The target is a very-short-patch-repair endonuclease from Sphingomonadales, one of a family of enzymes that nick DNA at mismatches.

Target sequence: MLHGPKDTQHRARILRQSMTLPEILLWQELRKRPAGLRFRRQHPAGVYVLDFFCPRHRLAVEVDGEVHGRGDAPERDAVRDLWLAADGIRVLRIRAKDVLKDVEAVVLHISTSARG

The starting design was a helical minibinder of 94 residues: NKLRKKKFKKFLKFFKKLLKKLIKKVTKEKMKKNGLDPNDKEAFDEMVKDMYEAVSGEAKILFEIFMKDGGDEKKFEKALYAILTLLFEALKRQ

Folding the sequences together gives this model.
Amino acid sequence: MLHGPKDTQHRARILRQSMTLPEILLWQELRKRPAGLRFRRQHPAGVYVLDFFCPRHRLAVEVDGEVHGRGDAPERDAVRDLWLAADGIRVLRIRAKDVLKDVEAVVLHISTSARG
Amino acid sequence: NKLRKKKFKKFLKFFKKLLKKLIKKVTKEKMKKNGLDPNDKEAFDEMVKDMYEAVSGEAKILFEIFMKDGGDEKKFEKALYAILTLLFEALKRQ
Repeated sequence: MLHGPKDTQHRARILRQSMTLPEILLWQELRKRPAGLRFRRQHPAGVYVLDFFCPRHRLAVEVDGEVHGRGDAPERDAVRDLWLAADGIRVLRIRAKDVLKDVEAVVLHISTSARG
Repeated sequence: NKLRKKKFKKFLKFFKKLLKKLIKKVTKEKMKKNGLDPNDKEAFDEMVKDMYEAVSGEAKILFEIFMKDGGDEKKFEKALYAILTLLFEALKRQ
């Protein structure tokens, strides 16, 4: 059922504050439980917040924007991955560009990665 | 390199106008389909603003995709239409 205009505007502001366009698009597909997979948004994991997390497979899915010359981003990602791996969490990084080009292909990739 | 930067800025400005034009078109169509009145200027303008803000955050990436496909406007408009449809549904249901 459609909500009224005020309710829609309020929810749009909340959505914009919490998610980028690629994240919005990906969530629209992940919330449908593709291949039976259940994902949670903005899952807390220690000092980190995971974009999307599948508890059954302990898989975090992260949508990365384009890196603009920060030299330490790969090192911070490696430290974070090691920290999460110590807790049994795997991280799958997805480029924002790939989501914008073909979100269905990204969902298939996520589903395949969850089983492997 | 100042001349190439100036040409790029012109193309990006044109591209953002194209984005806003398509957003208005999709918003009007989707509001009608969902029983909302697109002639309600406040509701229409607010929805367009919300959709444009979400899309414009990715304008550079979208432009790169457009140019990598050879600048085929028809292919891009079709792909963008699909993105905007999903975005409208996300904004509607949240």

The site was largely helical, with target Leu21, Pro22, Ile24, Leu25 and Gln28 on one side and Lys97, Leu100, Lys101 and Glu104 on the other. The binder faced it with its second and third helices. All structures and binding effects here were computed, not measured, and could be mistaken. Each mutant was made from, and compared with, the best design so far, called the template.

The first mutant was Asp45Asn + Val55Ala + Ala59Pro, in the second helix. Val55 had rested on target Leu21, while the others had no steady partner. The prediction was strongly affinity-reducing, and no reliable complex emerged. Proline may have disrupted the helix, or alanine loosened the packing, but the changes were not tested separately.

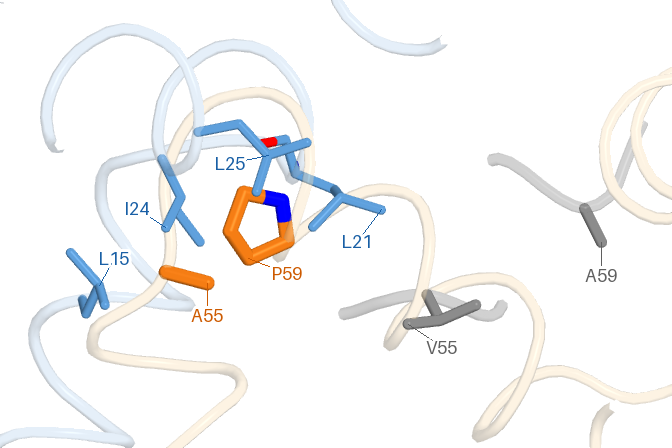
Val55Ala and Ala59Pro are overlaid on the template's pose near target Leu21, Ile24 and Leu25, with old side chains gray, new ones orange and target residues blue. These views use one predicted model apiece and draw its polar contacts as dashes; some don't hold up in repeat predictions, and the text doesn't count them.

Glu46Arg + Glu53Lys + Leu62Val altered residues that had, respectively, touched target Gln9, formed a salt bridge with Arg16 and leaned on Leu100. Predicted affinity was far lower than the template's, with no dependable binding arrangement. Charge reversal beside Arg16 and a shorter reach toward Leu100 were both plausible causes.

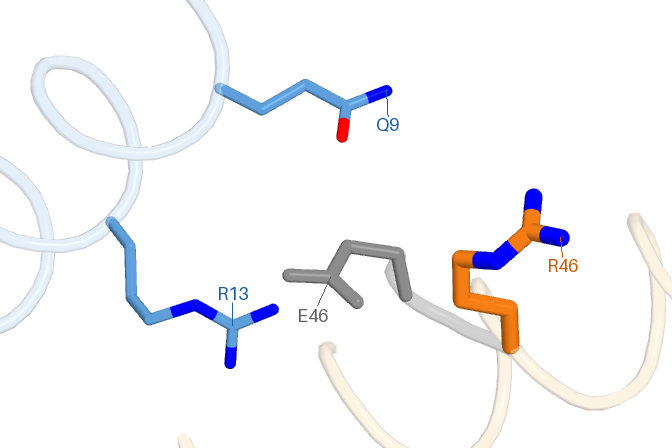
Glu46Arg is shown with target Gln9 and Arg13.

Leu62Phe changed only the leucine against target Leu100. Judged against the template, it improved modelled binding, and it became the new template. Phe62 kept Leu100 and also reached target Leu21, suggesting that its larger nonpolar ring bridged the two sides of the site.

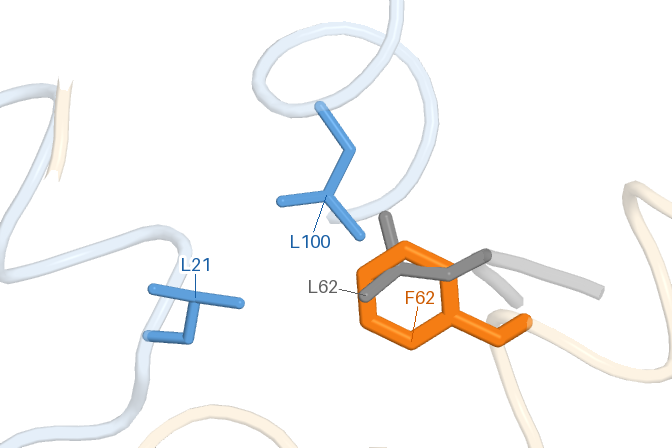
Leu62Phe is shown with target Leu21 and Leu100.

Next came Ala54Ile + Ala79Leu + Arg93Asn. Ala54 had grazed target Leu21; in the third helix, Ala79 had no steady partner and Arg93 lay near the likewise positive target Lys32. The set was predicted to be strongly affinity-enhancing and was carried forward. Ile54 nestled against target Leu21 and Ile24, Leu79 brushed Leu100 and Lys101, and Asn93 skimmed Gln28 and Arg31. Binder Ile83 and Leu87 gained contact with Leu21 and Ile24, respectively, while Glu53 lost its salt bridge. Broader hydrophobic packing and less repulsion probably outweighed that loss, though no single change could be credited.

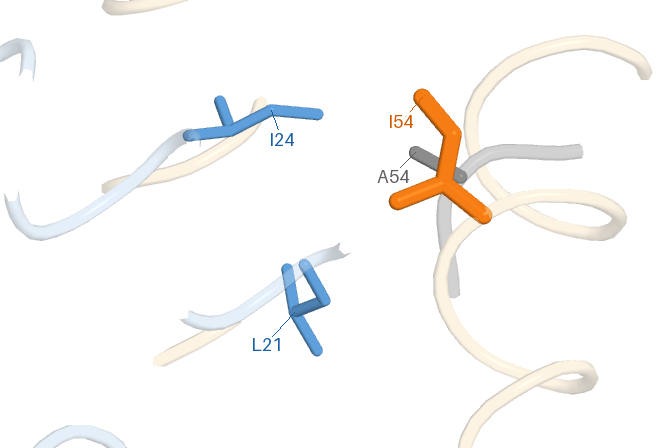
Ala54Ile is shown with target Leu21 and Ile24.

Lys68Glu reversed a positive charge in the second helix near target Lys97. Computed affinity fell far below the template's, and the binder could not be placed reliably. The contacts did not explain this, since glutamate should complement a neighbouring lysine.

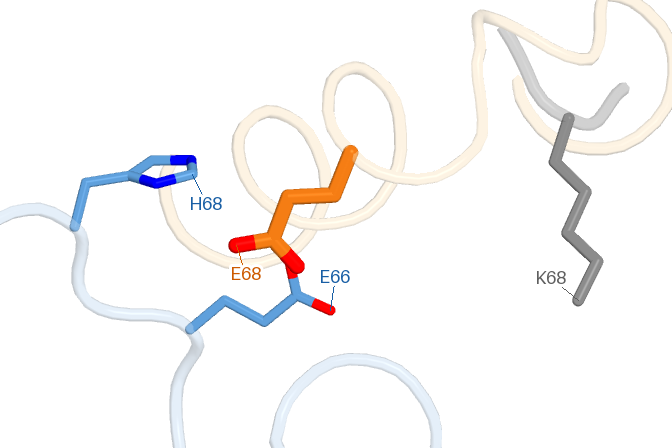
Lys68Glu is overlaid on the template's pose near target Glu66 and His68.

In Ile54Ala + Ile65Tyr + Leu87Gly, the first and last residues had covered target Leu21 and Ile24, while Ile65 had met Lys97, Leu100 and Lys101. Against the template, predicted binding was greatly diminished, with no convincing complex. Two changes stripped away nonpolar surface, glycine may have weakened its helix, and tyrosine may have crowded its neighbours.

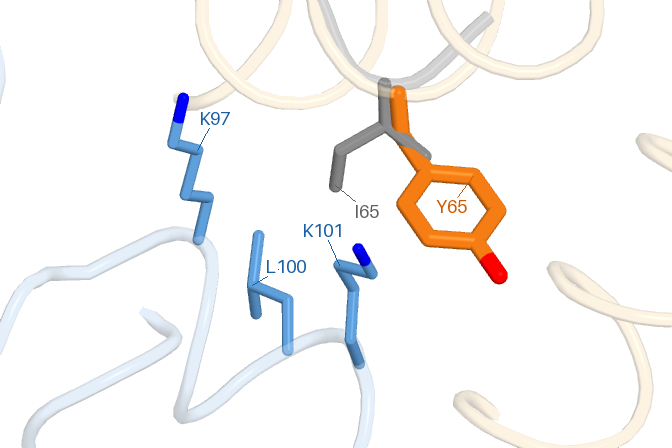
Ile65Tyr is overlaid on the template's pose near target Lys97, Leu100 and Lys101.

Phe62Tyr + Leu87Met + Ala90Met changed the ring between target Leu21 and Leu100, the leucine on Leu21 and Ile24, and the alanine against Gln28. The prediction was sharply affinity-reducing, leaving the binder's position uncertain. A buried hydroxyl, a more flexible side chain at 87 or extra bulk at 90 could each have contributed.

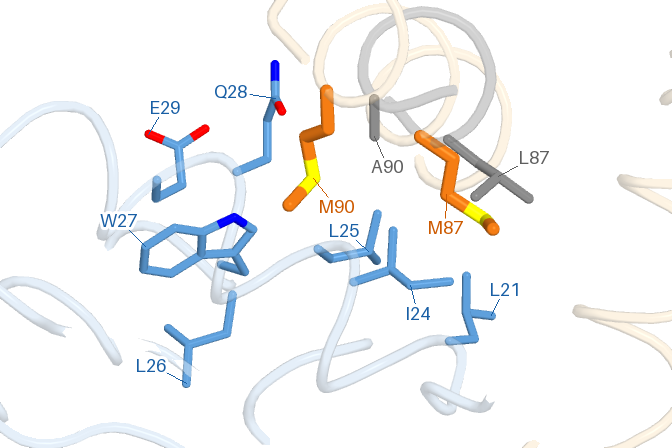
Leu87Met and Ala90Met are overlaid on the template's pose near target Leu21, Ile24 and Gln28.

The next mutant was Glu64Asp + Ile83Tyr + Asn93Gln. Glu64 had lain near the likewise negative target Glu66, Ile83 against Leu21, Leu25 and Leu100, and Asn93 lightly on Gln28 and Arg31. Expected affinity was much lower, and no trustworthy complex resulted. Tyrosine amid the leucines was the least conservative change and the likeliest suspect.

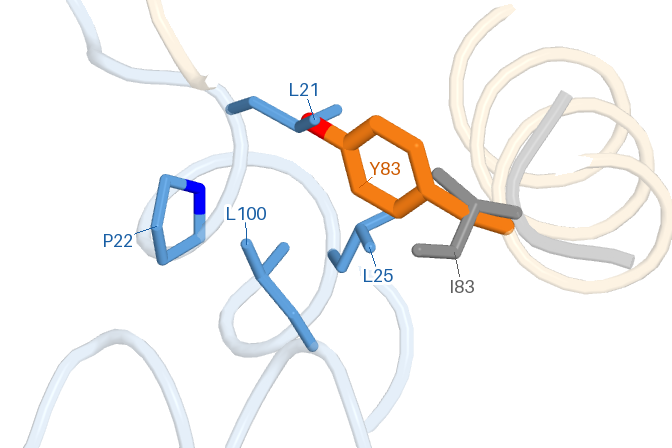
Ile83Tyr is overlaid on the template's pose near target Leu21, Leu25 and Leu100.

Ile65Trp enlarged the second-helix residue lying against target Lys97, Leu100 and Lys101. Judged against the template, it severely diminished modelled binding, and no clear arrangement remained. Isoleucine probably fitted between the leucine and the lysines' hydrocarbon stems in a way a broad ring could not.

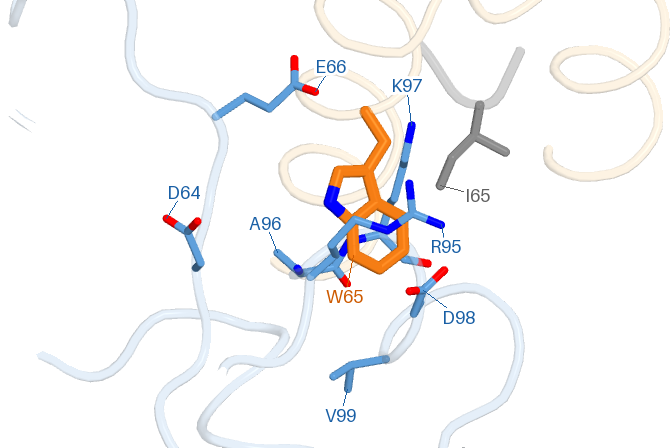
Ile65Trp is overlaid on the template's pose near target Glu66, Ala96 and Lys97.

Ala90Leu replaced the small third-helix residue against target Gln28. It was predicted to be strongly affinity-reducing and gave no credible complex. The helix may have passed too close to the target to accommodate much more than a methyl group.

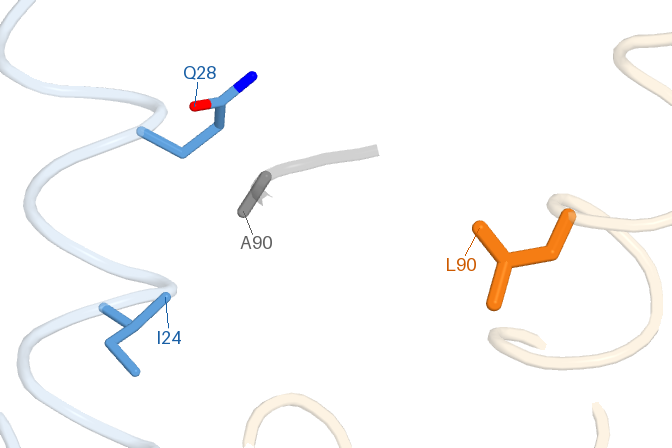
Ala90Leu is overlaid on the template's pose near target Ile24 and Gln28.

Val55Leu added a carbon to a side chain touching target Leu21. Computed affinity was far lower than the template's, with no settled placement. Both residues are hydrophobic, so leucine's length and different branching were the likely problem.

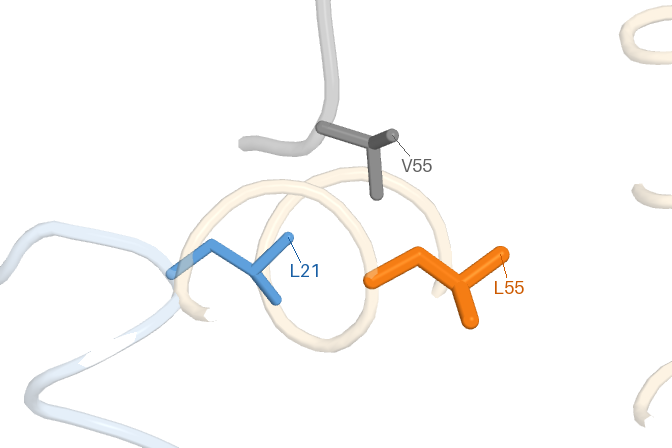
Val55Leu is overlaid on the template's pose near target Leu21.

Ile83Trp changed the residue seated among target Leu21, Leu25 and Leu100. Relative to the template, it greatly weakened predicted binding, and the complex was unresolved. The rigid indole was probably too large for that space.

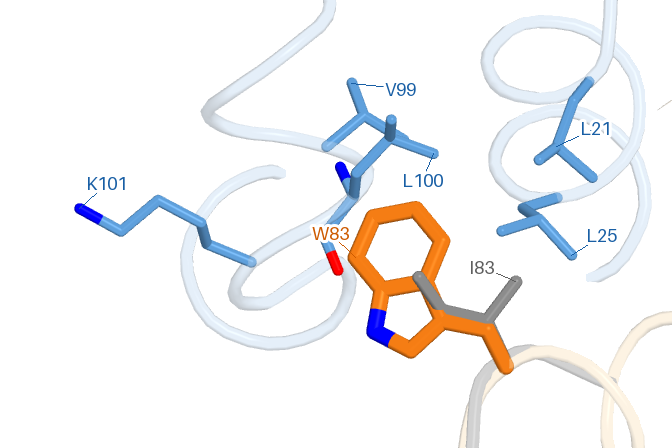
Ile83Trp is overlaid on the template's pose near target Leu21, Leu25 and Leu100.

Ile83Tyr, now alone, replaced the same isoleucine among the target's leucines. The prediction was again strongly affinity-reducing, without a reliable structure. This change was thus sufficient to account for the earlier triple mutant's result, although its companions were not thereby cleared. The position appeared to need a compact aliphatic side chain.

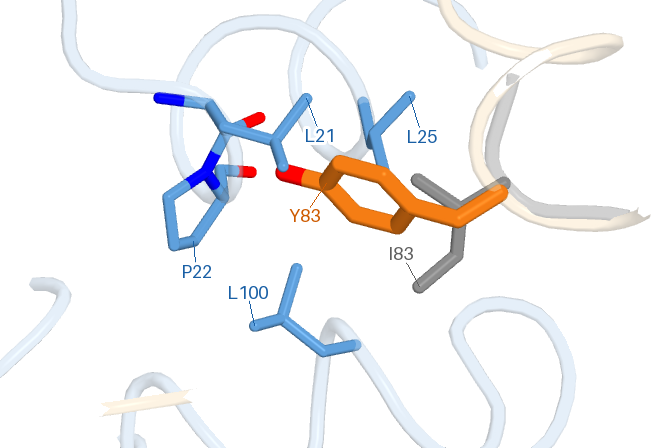
Ile83Tyr is overlaid on the template's pose near target Leu21, Pro22, Leu25 and Leu100.

Ala82Lys put a charge at a third-helix position with no steady target contact. Predicted affinity was higher, and this mutant became the template. Lys82 just reached target Glu104, binder Glu64 no longer sat near target Glu66, and binder Leu87 lost contact with Ile24. A better charge balance may have helped, though no salt bridge was seen.

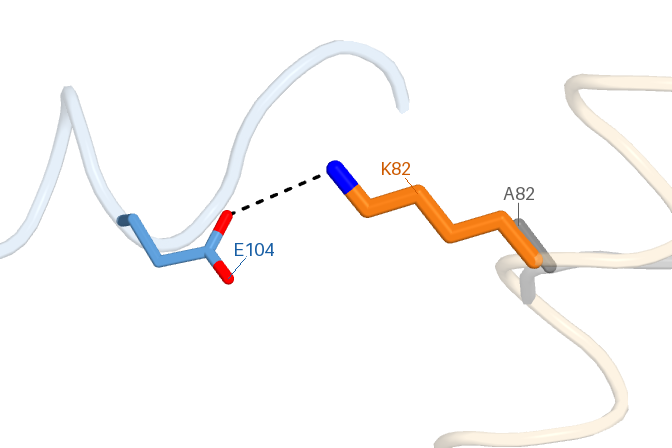
Ala82Lys is shown with target Glu104.

In Ile54Lys + Lys68Tyr + Ala90Arg, Ile54 had covered target Leu21 and Ile24, Lys68 by now had no steady partner, and Ala90 had met Gln28. Judged against the template, modelled binding was greatly diminished. Lys54 left Leu21, lay against target Arg16 and Ile24, and hydrogen-bonded to the Met19 backbone. Arg90 touched Ile24 and Gln28 but approached target Arg41, while binder Leu86 gained target Leu25. Lost hydrophobic cover and new repulsion probably outweighed the added contacts.

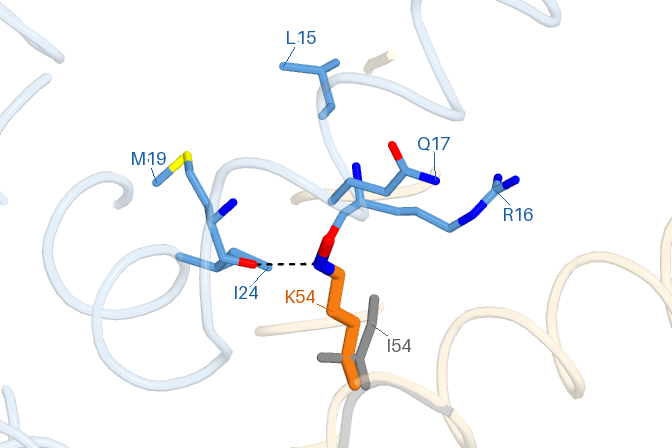
Ile54Lys is shown near target Arg16, Met19 and Ile24, with the template overlaid on the new pose.

Glu58Arg replaced a second-helix glutamate that had rested on target Leu21 and Pro22 and hydrogen-bonded to the Leu21 backbone. It was computed to be sharply affinity-reducing, with no dependable complex. Glutamate can accept a hydrogen bond from a backbone amide and arginine's side chain cannot, which may explain the loss.

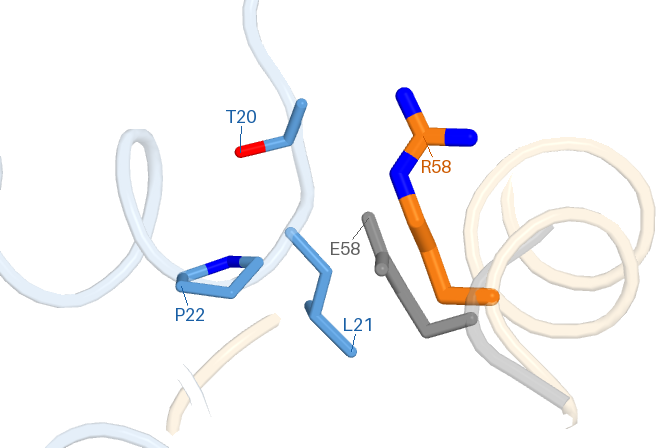
Glu58Arg is overlaid on the template's pose near target Thr20, Leu21 and Pro22.

Glu58Phe + Ile61Met + Ala90Asn changed that glutamate, the isoleucine on target Lys97 and Leu100, and the alanine on Gln28. Expected affinity was far lower than the template's. Phe58 touched target Leu21, Pro22 and Leu100 without the hydrogen bond, Met61 added Ala96, and Asn90 added Ile24. Binder Leu86 gained Leu25, but Ile54 lost Ile24 and Ile83 lost Leu100. The new packing apparently could not compensate for the missing bond and disturbed core.

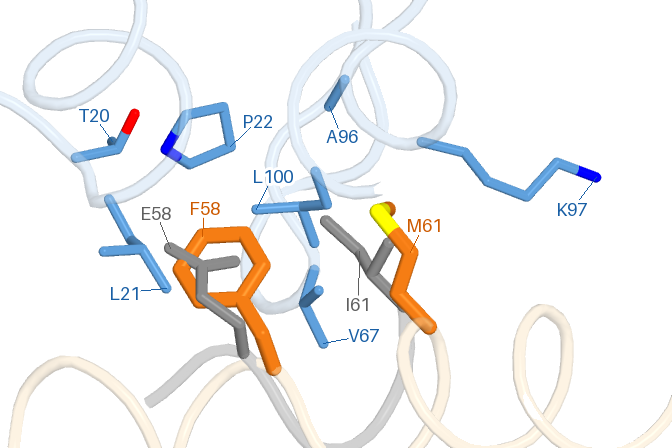
Glu58Phe and Ile61Met are shown with target Leu21, Pro22, Ala96, Lys97 and Leu100.

Lys68Tyr alone replaced the lysine that lacked a steady partner. Against the template, it left predicted binding about the same and was not kept. Tyr68 only grazed target Lys101, suggesting that the earlier loss with this change came from Ile54Lys, Ala90Arg or both.

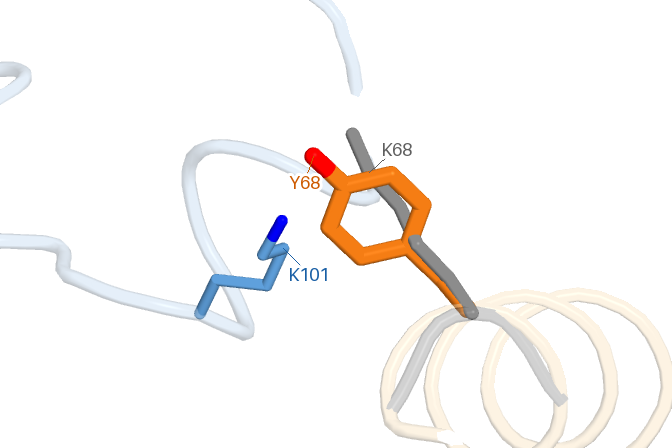
Lys68Tyr is shown near target Lys101, with the template overlaid on the new pose.

The best design overall carried Ala54Ile + Leu62Phe + Ala79Leu + Ala82Lys + Arg93Asn. It had a confidently modelled interface and ranked far above the start in predicted binding.

Final sequence: NKLRKKKFKKFLKFFKKLLKKLIKKVTKEKMKKNGLDPNDKEAFDEMVKDMYEIVSGEAKIFFEIFMKDGGDEKKFEKLLYKILTLLFEALKNQ

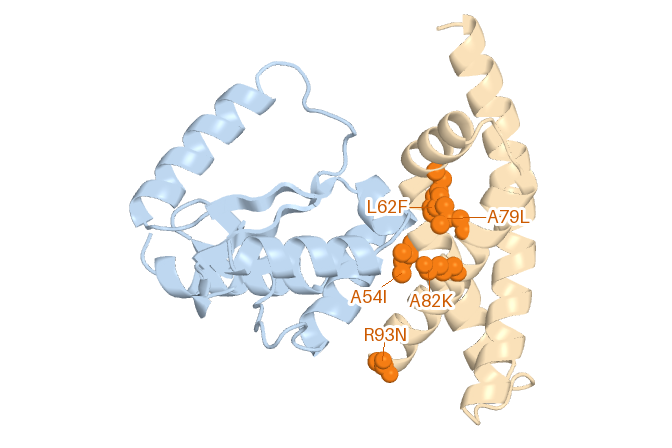
The final complex is shown with the target pale blue, the binder pale orange and side chains that differ from the start as orange spheres.

For this target, the predictions favored a closely fitted hydrophobic face over Leu21, Leu100 and their neighbours. The binder supplied it through Ile54, Val55, Ile61, Phe62 and Ile65 in the second helix and Leu79, Ile83, Leu87 and Ala90 in the third. Phenylalanine suited position 62, whereas 55, 65 and 83 did best with compact branched side chains and 90 with alanine. The favored polar residues were glutamate at 58, bonded to the target backbone, and lysine at 82, near target Glu104. The predictions argued against added bulk at 55 or 90, large rings at 65 or 83, replacing Glu58, and glutamate at 68. Less certainly, because they appeared only in combinations, proline or glycine within the binding helices and lysine at 54 were also changes to avoid.